# Designing a minibinder against the mouse caspase-9 CARD domain

The target is the CARD domain of caspase-9 from Mus musculus.

Target sequence: MDEADRQLLRRCRVRLVSELQVAELWDALLSRELFTRDMIEDIQQAGSGSRRDQARQLVTDLETRGRQALPLFISCLEDTGQGTLASLLQSG

Starting binder sequence: QKKRKPLSELSKDDQEDPAFYFNRMRKFLKAKKLSAARIKRFLKNMALYEERLGAYFSRKEEREAKRAKRIFKKLLKRREKEEAAAKQ

Backbone model:
């Protein structure tokens, strides 16, 4: 992930951790090859396993997933009915 | 060489991140049979957390992270050898 996308993600981190519906994302994340199955299992088991803890780990791991990570993640959000969060990440 | 900063300078949500990170690190140290790929990913995660939050770690947290990194680096070398041998 380039530095501009990383800083955008970090700036939006509080909103993402609060609002992200991770349970809807797993299949989309796998389908677009944004995360591997092993990575998804790690995210699902993060912290207490709560939605918030899973979101916290997902946003952190996203920073490791290459130059197209943020565009692909935005597509996953759109595919899963999370257009408000997708728009947040597109507006900067 | 970086100057330490009080945790209270972070937002309330970000103040939880050091504890979250160290709890995950401890779980990873207890995990049975990690692949080299998972260890590499976690080492990369550790670097990102330290880049963002390292100035806010306590002295104890700094020592714990350094110790854990040494353990994970040793485990990575061992796992890479085992996986390379299995592919021969």
């Amino acid at each position: 992930m380039d530095e501009a996308d990383r800083q955008l993600l970090r700036r939006c981190r509080v909103r993402l951790v609060s609002e992200l519906q991770v349970a809807e994302l797993w299949d989309a994340l796998l389908s677009r090859e944004l995360f591997t199955r092993d990575m998804i299992e790690d995210i699902q088991q993060a912290g207490s396993g709560s939605r918030r803890d899973q979101a916290r780990q997902l946003v952190t791991d996203l920073e490791t997933r290459g130059r197209q990570a943020l565009p692909l993640f935005i597509s996953c959000l759109e595919d899963t009915g999370q257009g408000t969060l997708a728009s947040l990440l597109q507006s900067g | 060489q970086k100057k330490r900063k009080p945790l209270s300078e972070l937002s309330k949500d970000d103040q939880e991140d050091p504890a979250f990170y160290f709890n995950r690190m401890r779980k990873f140290l207890k995990a049975k049979k990690l692949s080299a790929a998972r260890i590499k990913r976690f080492l990369k995660n550790m670097a990102l957390y330290e880049e963002r939050l390292g100035a806010y770690f306590s002295r104890k947290e700094e020592r714990e992270a350094k110790r854990a990194k040494r353990i994970f680096k040793k485990l990575l070398k061992r796992r890479e050898k085992e996986e390379a041998a299995a592919k021969q």

All structures and binding outcomes here are computed predictions, not measurements.

## Design 1

Problem: The starting binder, our first incumbent, has no reliable placement on the target. What does changing its Asn45 to Gln, in helix 2, do?

Solution: Predicted binding is essentially unchanged, and the incumbent stays. The placement remains uncertain, so a longer amide apparently offers little.

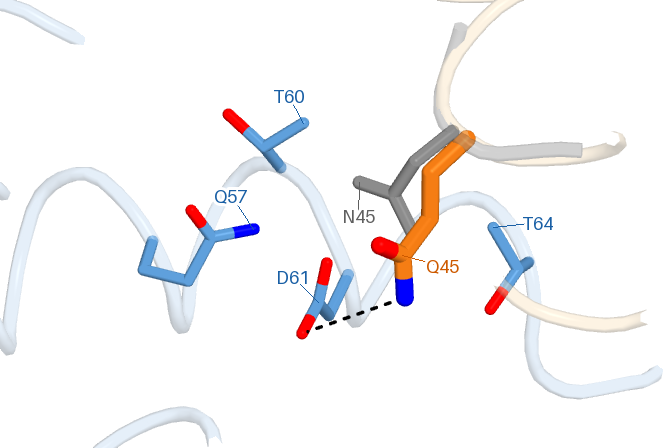
Binder Asn45 to Gln near target Gln57, Thr60, Asp61 and Thr64, with the old side chain gray, the new one orange and target residues blue. These views use one predicted model apiece and draw its polar contacts as dashes; a bond that most other predictions lack is treated as absent in the text.

## Design 2

Problem: Neither binder Arg24 (helix 1) nor Arg38 (helix 2) has dependable contacts. How do Arg24 to Lys and Arg38 to Tyr fare together?

Solution: Predicted binding is weaker, so both arginines stay. Without a trustworthy pose, contacts cannot explain why.

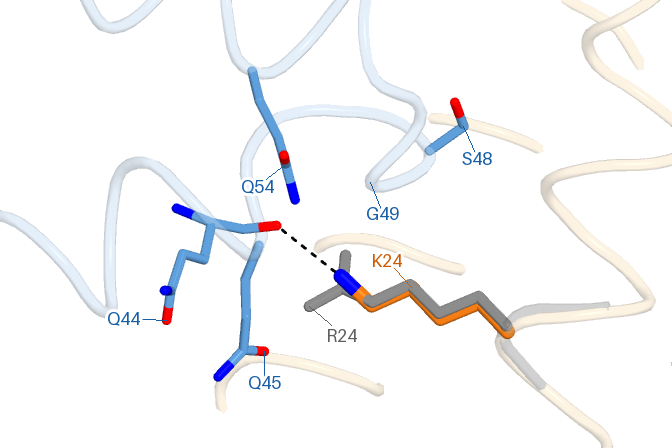
Binder Arg24 to Lys near target Gln44, Gln45 and Gln54, with the old binder laid onto the new pose.

## Design 3

Problem: Binder Asn45 has no assignable partner. What follows from Asn45 to Leu?

Solution: Predicted binding is far stronger, and this design becomes the incumbent. The binder now adopts a defined pose, with Leu45 against target Asp61 and Thr64. A nonpolar side chain probably suits the carbon atoms of this patch better than an amide, which is costly to remove from water.

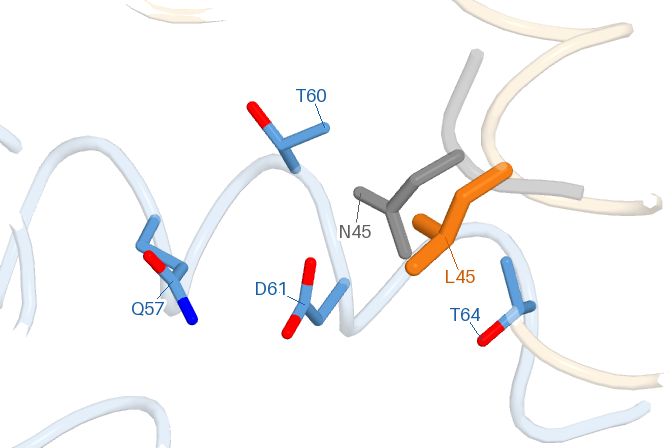
Binder Asn45 to Leu beside target Gln57, Thr60, Asp61 and Thr64.

## Design 4

Problem: In binder helix 1, Glu16 forms salt bridges with target Arg52 and Arg56, and Phe20 rests on target Asp53, Arg56 and Gln57. Binder Arg38 pairs with target Asp42. What happens with Glu16 to Ser, Phe20 to His and Arg38 to Ala?

Solution: The combination is predicted to be strongly deleterious and is dropped. No reliable pose remains. Removing charge pairs and a nonpolar ring is a plausible cause, though their effects cannot be separated.

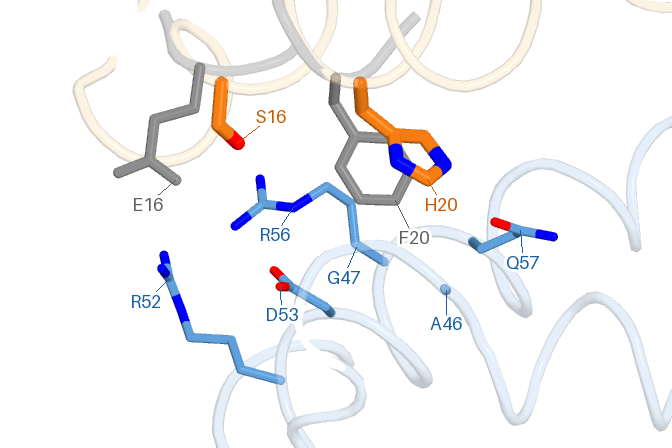
Binder Phe20 to His and Glu16 to Ser, laid onto the earlier pose, near target Arg52, Asp53, Arg56 and Gln57.

## Design 5

Problem: Binder Glu16 pairs with target Arg52 and Arg56, while Phe20 lies against target Asp53, Arg56 and Gln57. How do Glu16 to Asp and Phe20 to Tyr compare?

Solution: Predicted binding is much weaker, and the incumbent holds. Asp16 only grazes target Arg56, Tyr20 hydrogen-bonds to target Gln57, and binder Lys27 loses its hydrogen bond to the target Gln45 backbone. The shorter acid may lack reach, or the added hydroxyl may disturb the ring's fit.

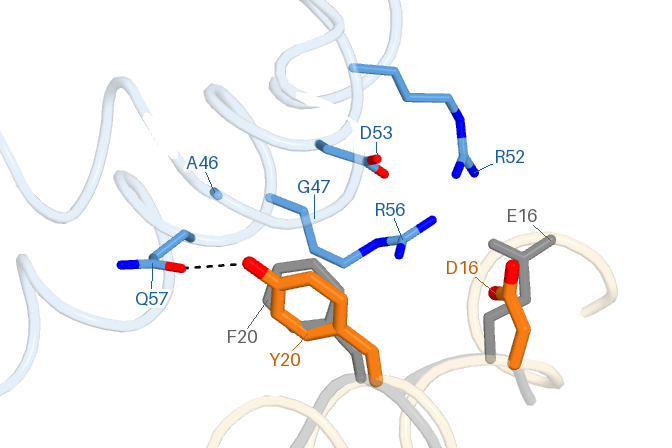
Binder Phe20 to Tyr and Glu16 to Asp beside target Arg52, Asp53, Arg56 and Gln57.

## Design 6

Problem: Binder Phe20 covers the patch around target Gln57. Binder Arg52, in helix 2, touches target Arg10, close to the positive charges of that residue and target Arg13. What do Phe20 to Asn and Arg52 to Gln do?

Solution: The pair is rejected, with far weaker predicted binding and no dependable pose. Losing the ring may outweigh any relief from charge repulsion, but neither replacement is tested alone.

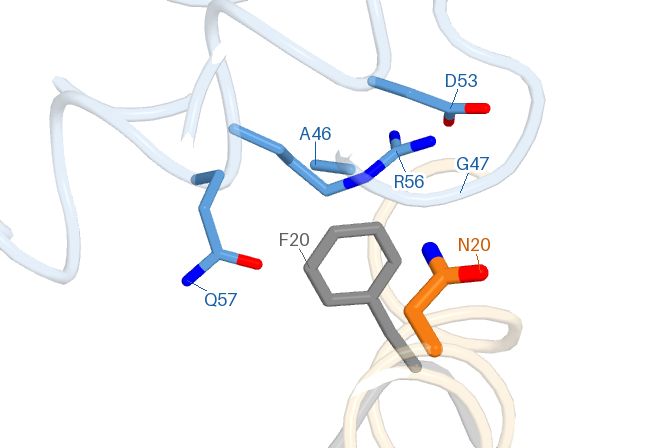
Binder Phe20 to Asn among target Ala46, Gly47, Asp53, Arg56 and Gln57.

## Design 7

Problem: In binder helix 2, Arg41 touches target Met39 near the like-charged target Arg65, and Leu48 leans on target Glu63. What comes of Arg41 to Gln with Leu48 to Asn?

Solution: The pair is predicted to be neutral and is not kept. Gln41 contacts target Met39 and hydrogen-bonds to target Thr64, while Asn48 hydrogen-bonds to target Arg6. Binder Glu51 gains a salt bridge to that arginine, but binder Lys27 loses its backbone partner. Gains and losses seem to cancel.

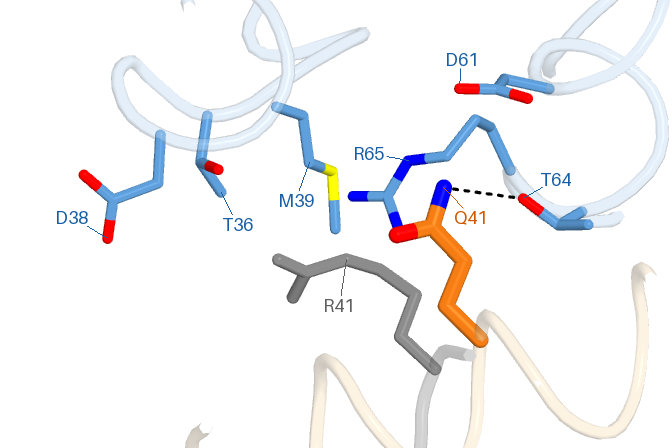
Binder Arg41 to Gln near target Met39, Thr64 and Arg65.

## Design 8

Problem: Binder Leu48 sits against target Glu63. What is the effect of Leu48 to Ala?

Solution: Predicted binding is much weaker, so leucine stays. Ala48 merely brushes target Arg10. Since asparagine is tolerated alongside binder Gln41, this position probably needs reach more than hydrophobicity.

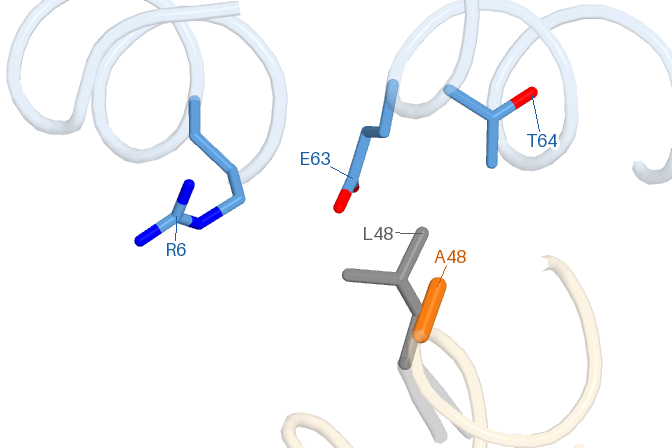
Binder Leu48 to Ala with target Arg6, Glu63 and Thr64.

## Design 9

Problem: Binder Asp17, in helix 1, forms salt bridges with target Arg13 and Arg56. How does Asp17 to Ala fare?

Solution: This replacement is predicted to be highly deleterious and is discarded. Ala17 makes no lasting contact, and binder Asp13 switches its salt bridge from target Arg52 to Arg56. This positive patch likely needs the carboxylate at position 17.

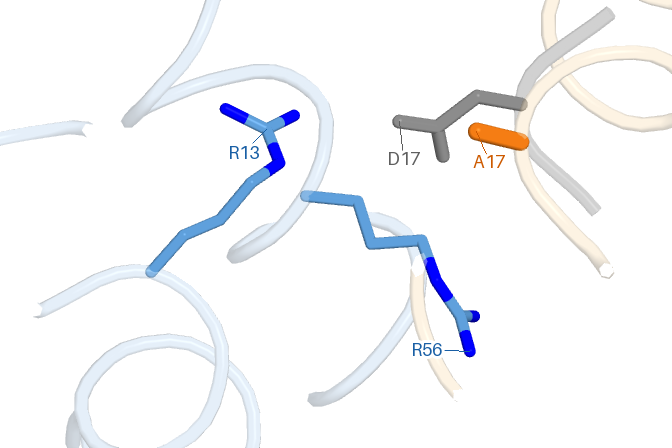
Binder Asp17 to Ala with target Arg13 and Arg56.

## Design 10

Problem: Binder Arg41 touches target Met39 and binder Arg52 touches target Arg10, each near positive target charge. What results from Arg41 to Lys and Arg52 to His?

Solution: Predicted binding is far weaker, leaving the incumbent in place. The pose becomes unreliable, so contacts cannot show which replacement is responsible.

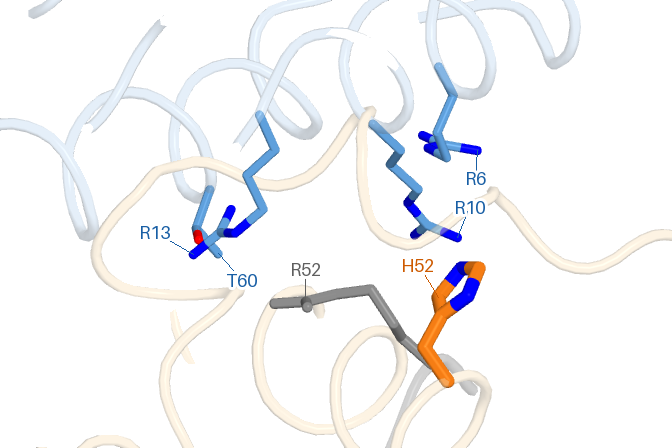
Binder Arg52 to His, laid onto the earlier pose, near target Arg6, Arg10, Arg13 and Thr60.

## Design 11

Problem: Binder Asp13, in helix 1, touches target Val14, pairs with target Arg52 and makes a backbone hydrogen bond to target Arg56. Binder Lys27 bonds to the target Gln45 backbone. What about Asp13 to Glu with Lys27 to Ala?

Solution: Predicted binding is about the same, and neither replacement is adopted. Glu13 touches target Val17 and bridges to target Arg52 and Arg56, while Ala27 has no steady partner. Either the lysine's bond matters little or the glutamate compensates.

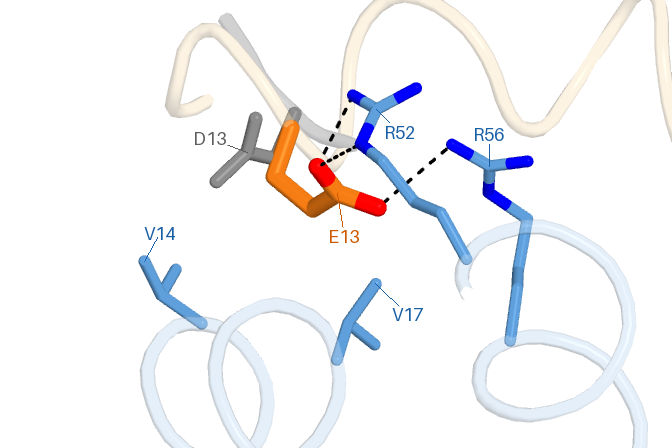
Binder Asp13 to Glu near target Val14, Val17, Arg52 and Arg56.

## Design 12

Problem: Binder Arg24 lies against target Gln57 and pairs with target Asp61; binder Asp13 and Lys27 have the same partners as before. How do Asp13 to Glu, Arg24 to Lys and Lys27 to Arg perform?

Solution: Together they are predicted to be strongly deleterious and are set aside. Glu13 again bridges both arginines and Lys24 keeps its predecessor's partners, but Arg27 only skims the target, and binder Leu45 loses target Asp61. These modest shifts do not readily explain so large a drop.

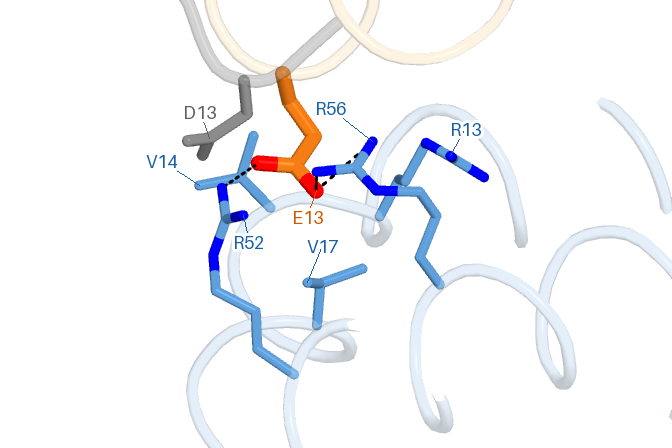
Binder Asp13 to Glu with target Arg13, Val14, Val17, Arg52 and Arg56.

## Design 13

Problem: Binder Leu45 rests on target Asp61 and Thr64. What does Leu45 to His do?

Solution: Leucine is retained, as predicted binding is far weaker with histidine. The defined pose disappears. Like asparagine and glutamine, histidine is probably too polar for this spot.

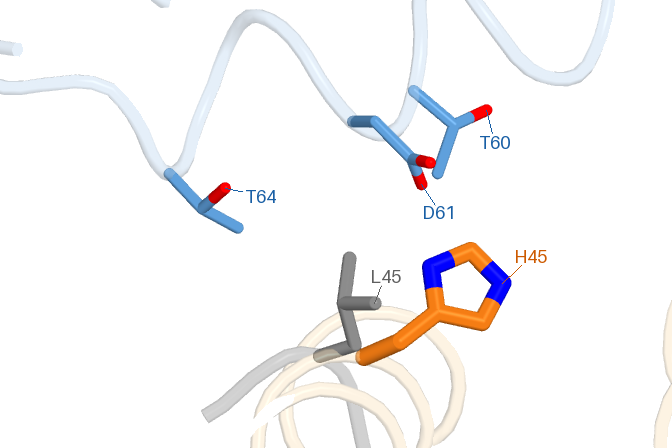
Binder Leu45 to His beside target Thr60, Asp61 and Thr64.

## Design 14

Problem: Binder Asp13 pairs with target Arg52, Arg24 pairs with target Asp61, and Tyr49, in helix 2, lies on target Thr60. What follows from Asp13 to Leu, Arg24 to Asn and Tyr49 to Asn?

Solution: Predicted binding is much weaker, and the incumbent stands. No credible placement survives, perhaps because both helices give up contacts at once.

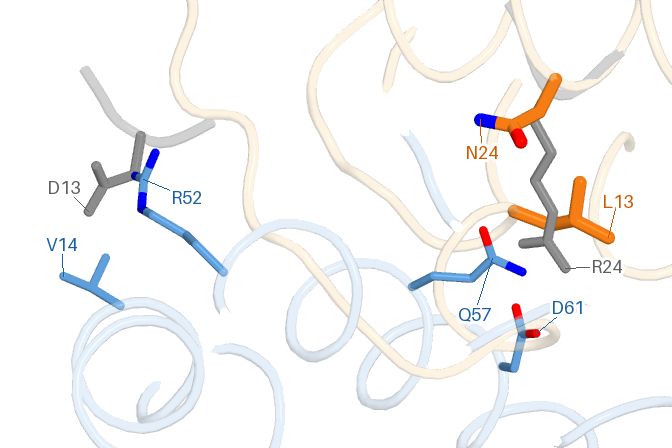
Binder Asp13 to Leu and Arg24 to Asn, laid onto the earlier pose, near target Val14, Arg52, Gln57 and Asp61.

## Design 15

Problem: Binder Pro18, in helix 1, has no steady target contact, and binder Arg52 sits by target Arg10 and Arg13. How do Pro18 to Leu and Arg52 to Trp fare?

Solution: The pair is predicted to be beneficial, giving a new incumbent. Trp52 lies against both target arginines, while Leu18 has no steady partner. Binder Asp14 loses its salt bridge to target Arg13, and binder Leu45 leaves target Asp61. The indole may replace repulsion with favorable packing, and removing proline may steady the helix; either could contribute.

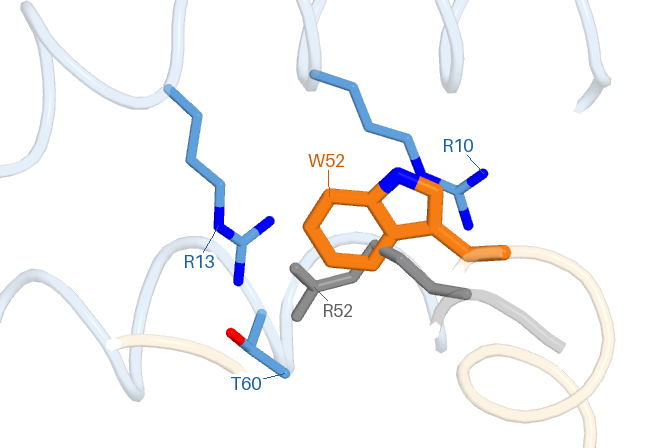
Binder Arg52 to Trp with target Arg10, Arg13 and Thr60.

## Design 16

Problem: Binder Asp13 now touches target Val14, Arg41 touches target Met39, and Glu51, in helix 2, sits near the like-charged target Glu3. What comes of Asp13 to Asn, Arg41 to Lys and Glu51 to His?

Solution: Predicted binding is far weaker, so none is kept. Asn13 adds a hydrogen bond to target Arg56, Lys41 still touches target Met39, and His51 hardly reaches target Glu3. Binder Trp52 trades packing against target Arg13 for a hydrogen bond to target Glu63. Removing acids near an arginine-rich surface may be costly, though the contacts leave the cause open.

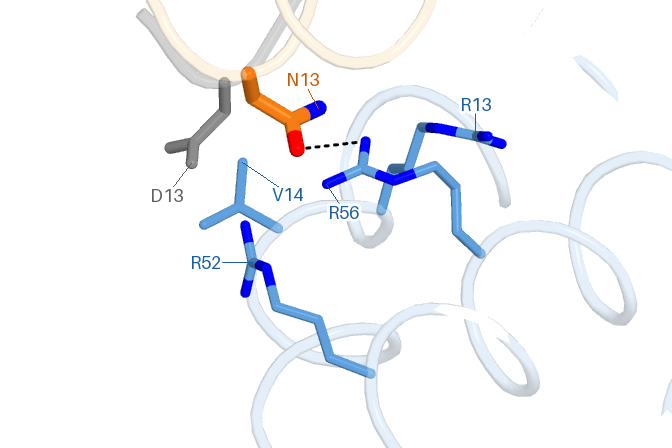
Binder Asp13 to Asn near target Arg13, Val14, Arg52 and Arg56.

## Design 17

Problem: Binder Asp13 touches target Val14, Asp14 lacks a steady partner, and Leu45 now rests on target Thr60. What do Asp13 to Glu, Asp14 to Leu and Leu45 to Phe do?

Solution: Predicted binding is stronger, and all three are carried forward. Glu13 and Leu14 both meet target Val14, and Phe45 spans target Gln57 and Thr60. Binder Phe20 gains target Ala46 and Gly47, and binder Arg24 also reaches that alanine. Added packing plausibly outweighs the lost salt bridges from binder Asp17 to target Arg56 and binder Arg24 to target Asp61, and binder Lys44's lost bond to the target Thr64 backbone. No single replacement can be credited.

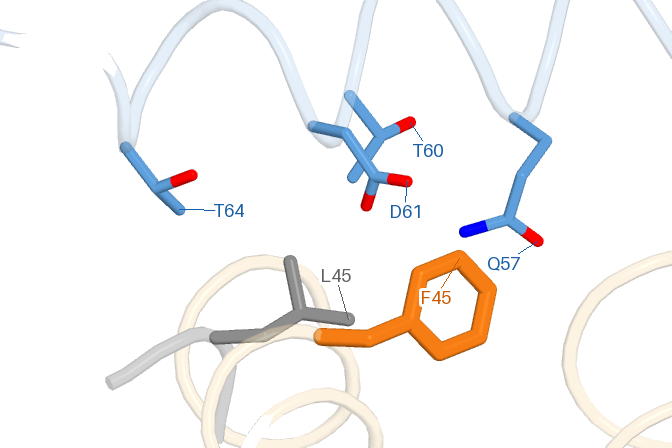
Binder Leu45 to Phe beside target Gln57, Thr60, Asp61 and Thr64.

## What this target wants from a binder

Design 17 is the overall best, with a confidently modelled interface and far stronger predicted binding than the start.

Final binder sequence: QKKRKPLSELSKELQEDLAFYFNRMRKFLKAKKLSAARIKRFLKFMALYEEWLGAYFSRKEEREAKRAKRIFKKLLKRREKEEAAAKQ

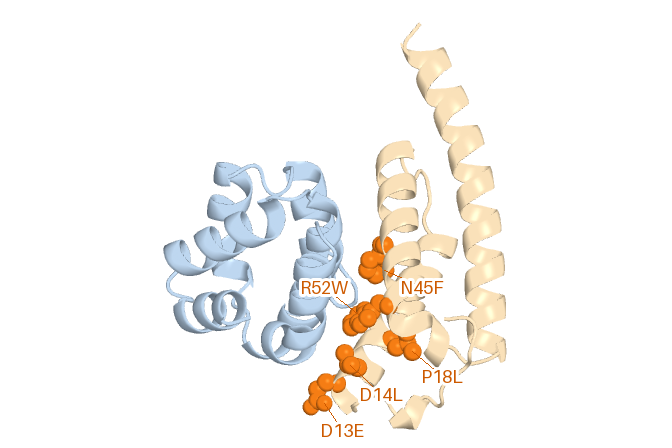
The final complex, with the target pale blue, the binder pale orange and side chains that differ from the start as orange spheres.

On binder helix 2, the predictions favor leucine or phenylalanine at position 45, near target Thr60, and a side chain longer than alanine at 48. The best model also sets Tyr49 on target Thr60 and Trp52 against target Arg10 and Arg13. Binder Arg38 and Arg41 pair with target Asp42, and binder Glu51 with target Arg10.

On binder helix 1, they favor acids facing target Arg13 and Arg56, most clearly Asp17 and probably Glu16. Combined replacements also support Phe20 and Arg24 near target Ala46 and Gln57, and Glu13 and Leu14 against target Val14.

The predictions argue against polar residues at binder position 45 and alanine at 17 or 48. More tentatively, they discourage shortening binder Glu16, making Phe20 more polar or replacing Arg24.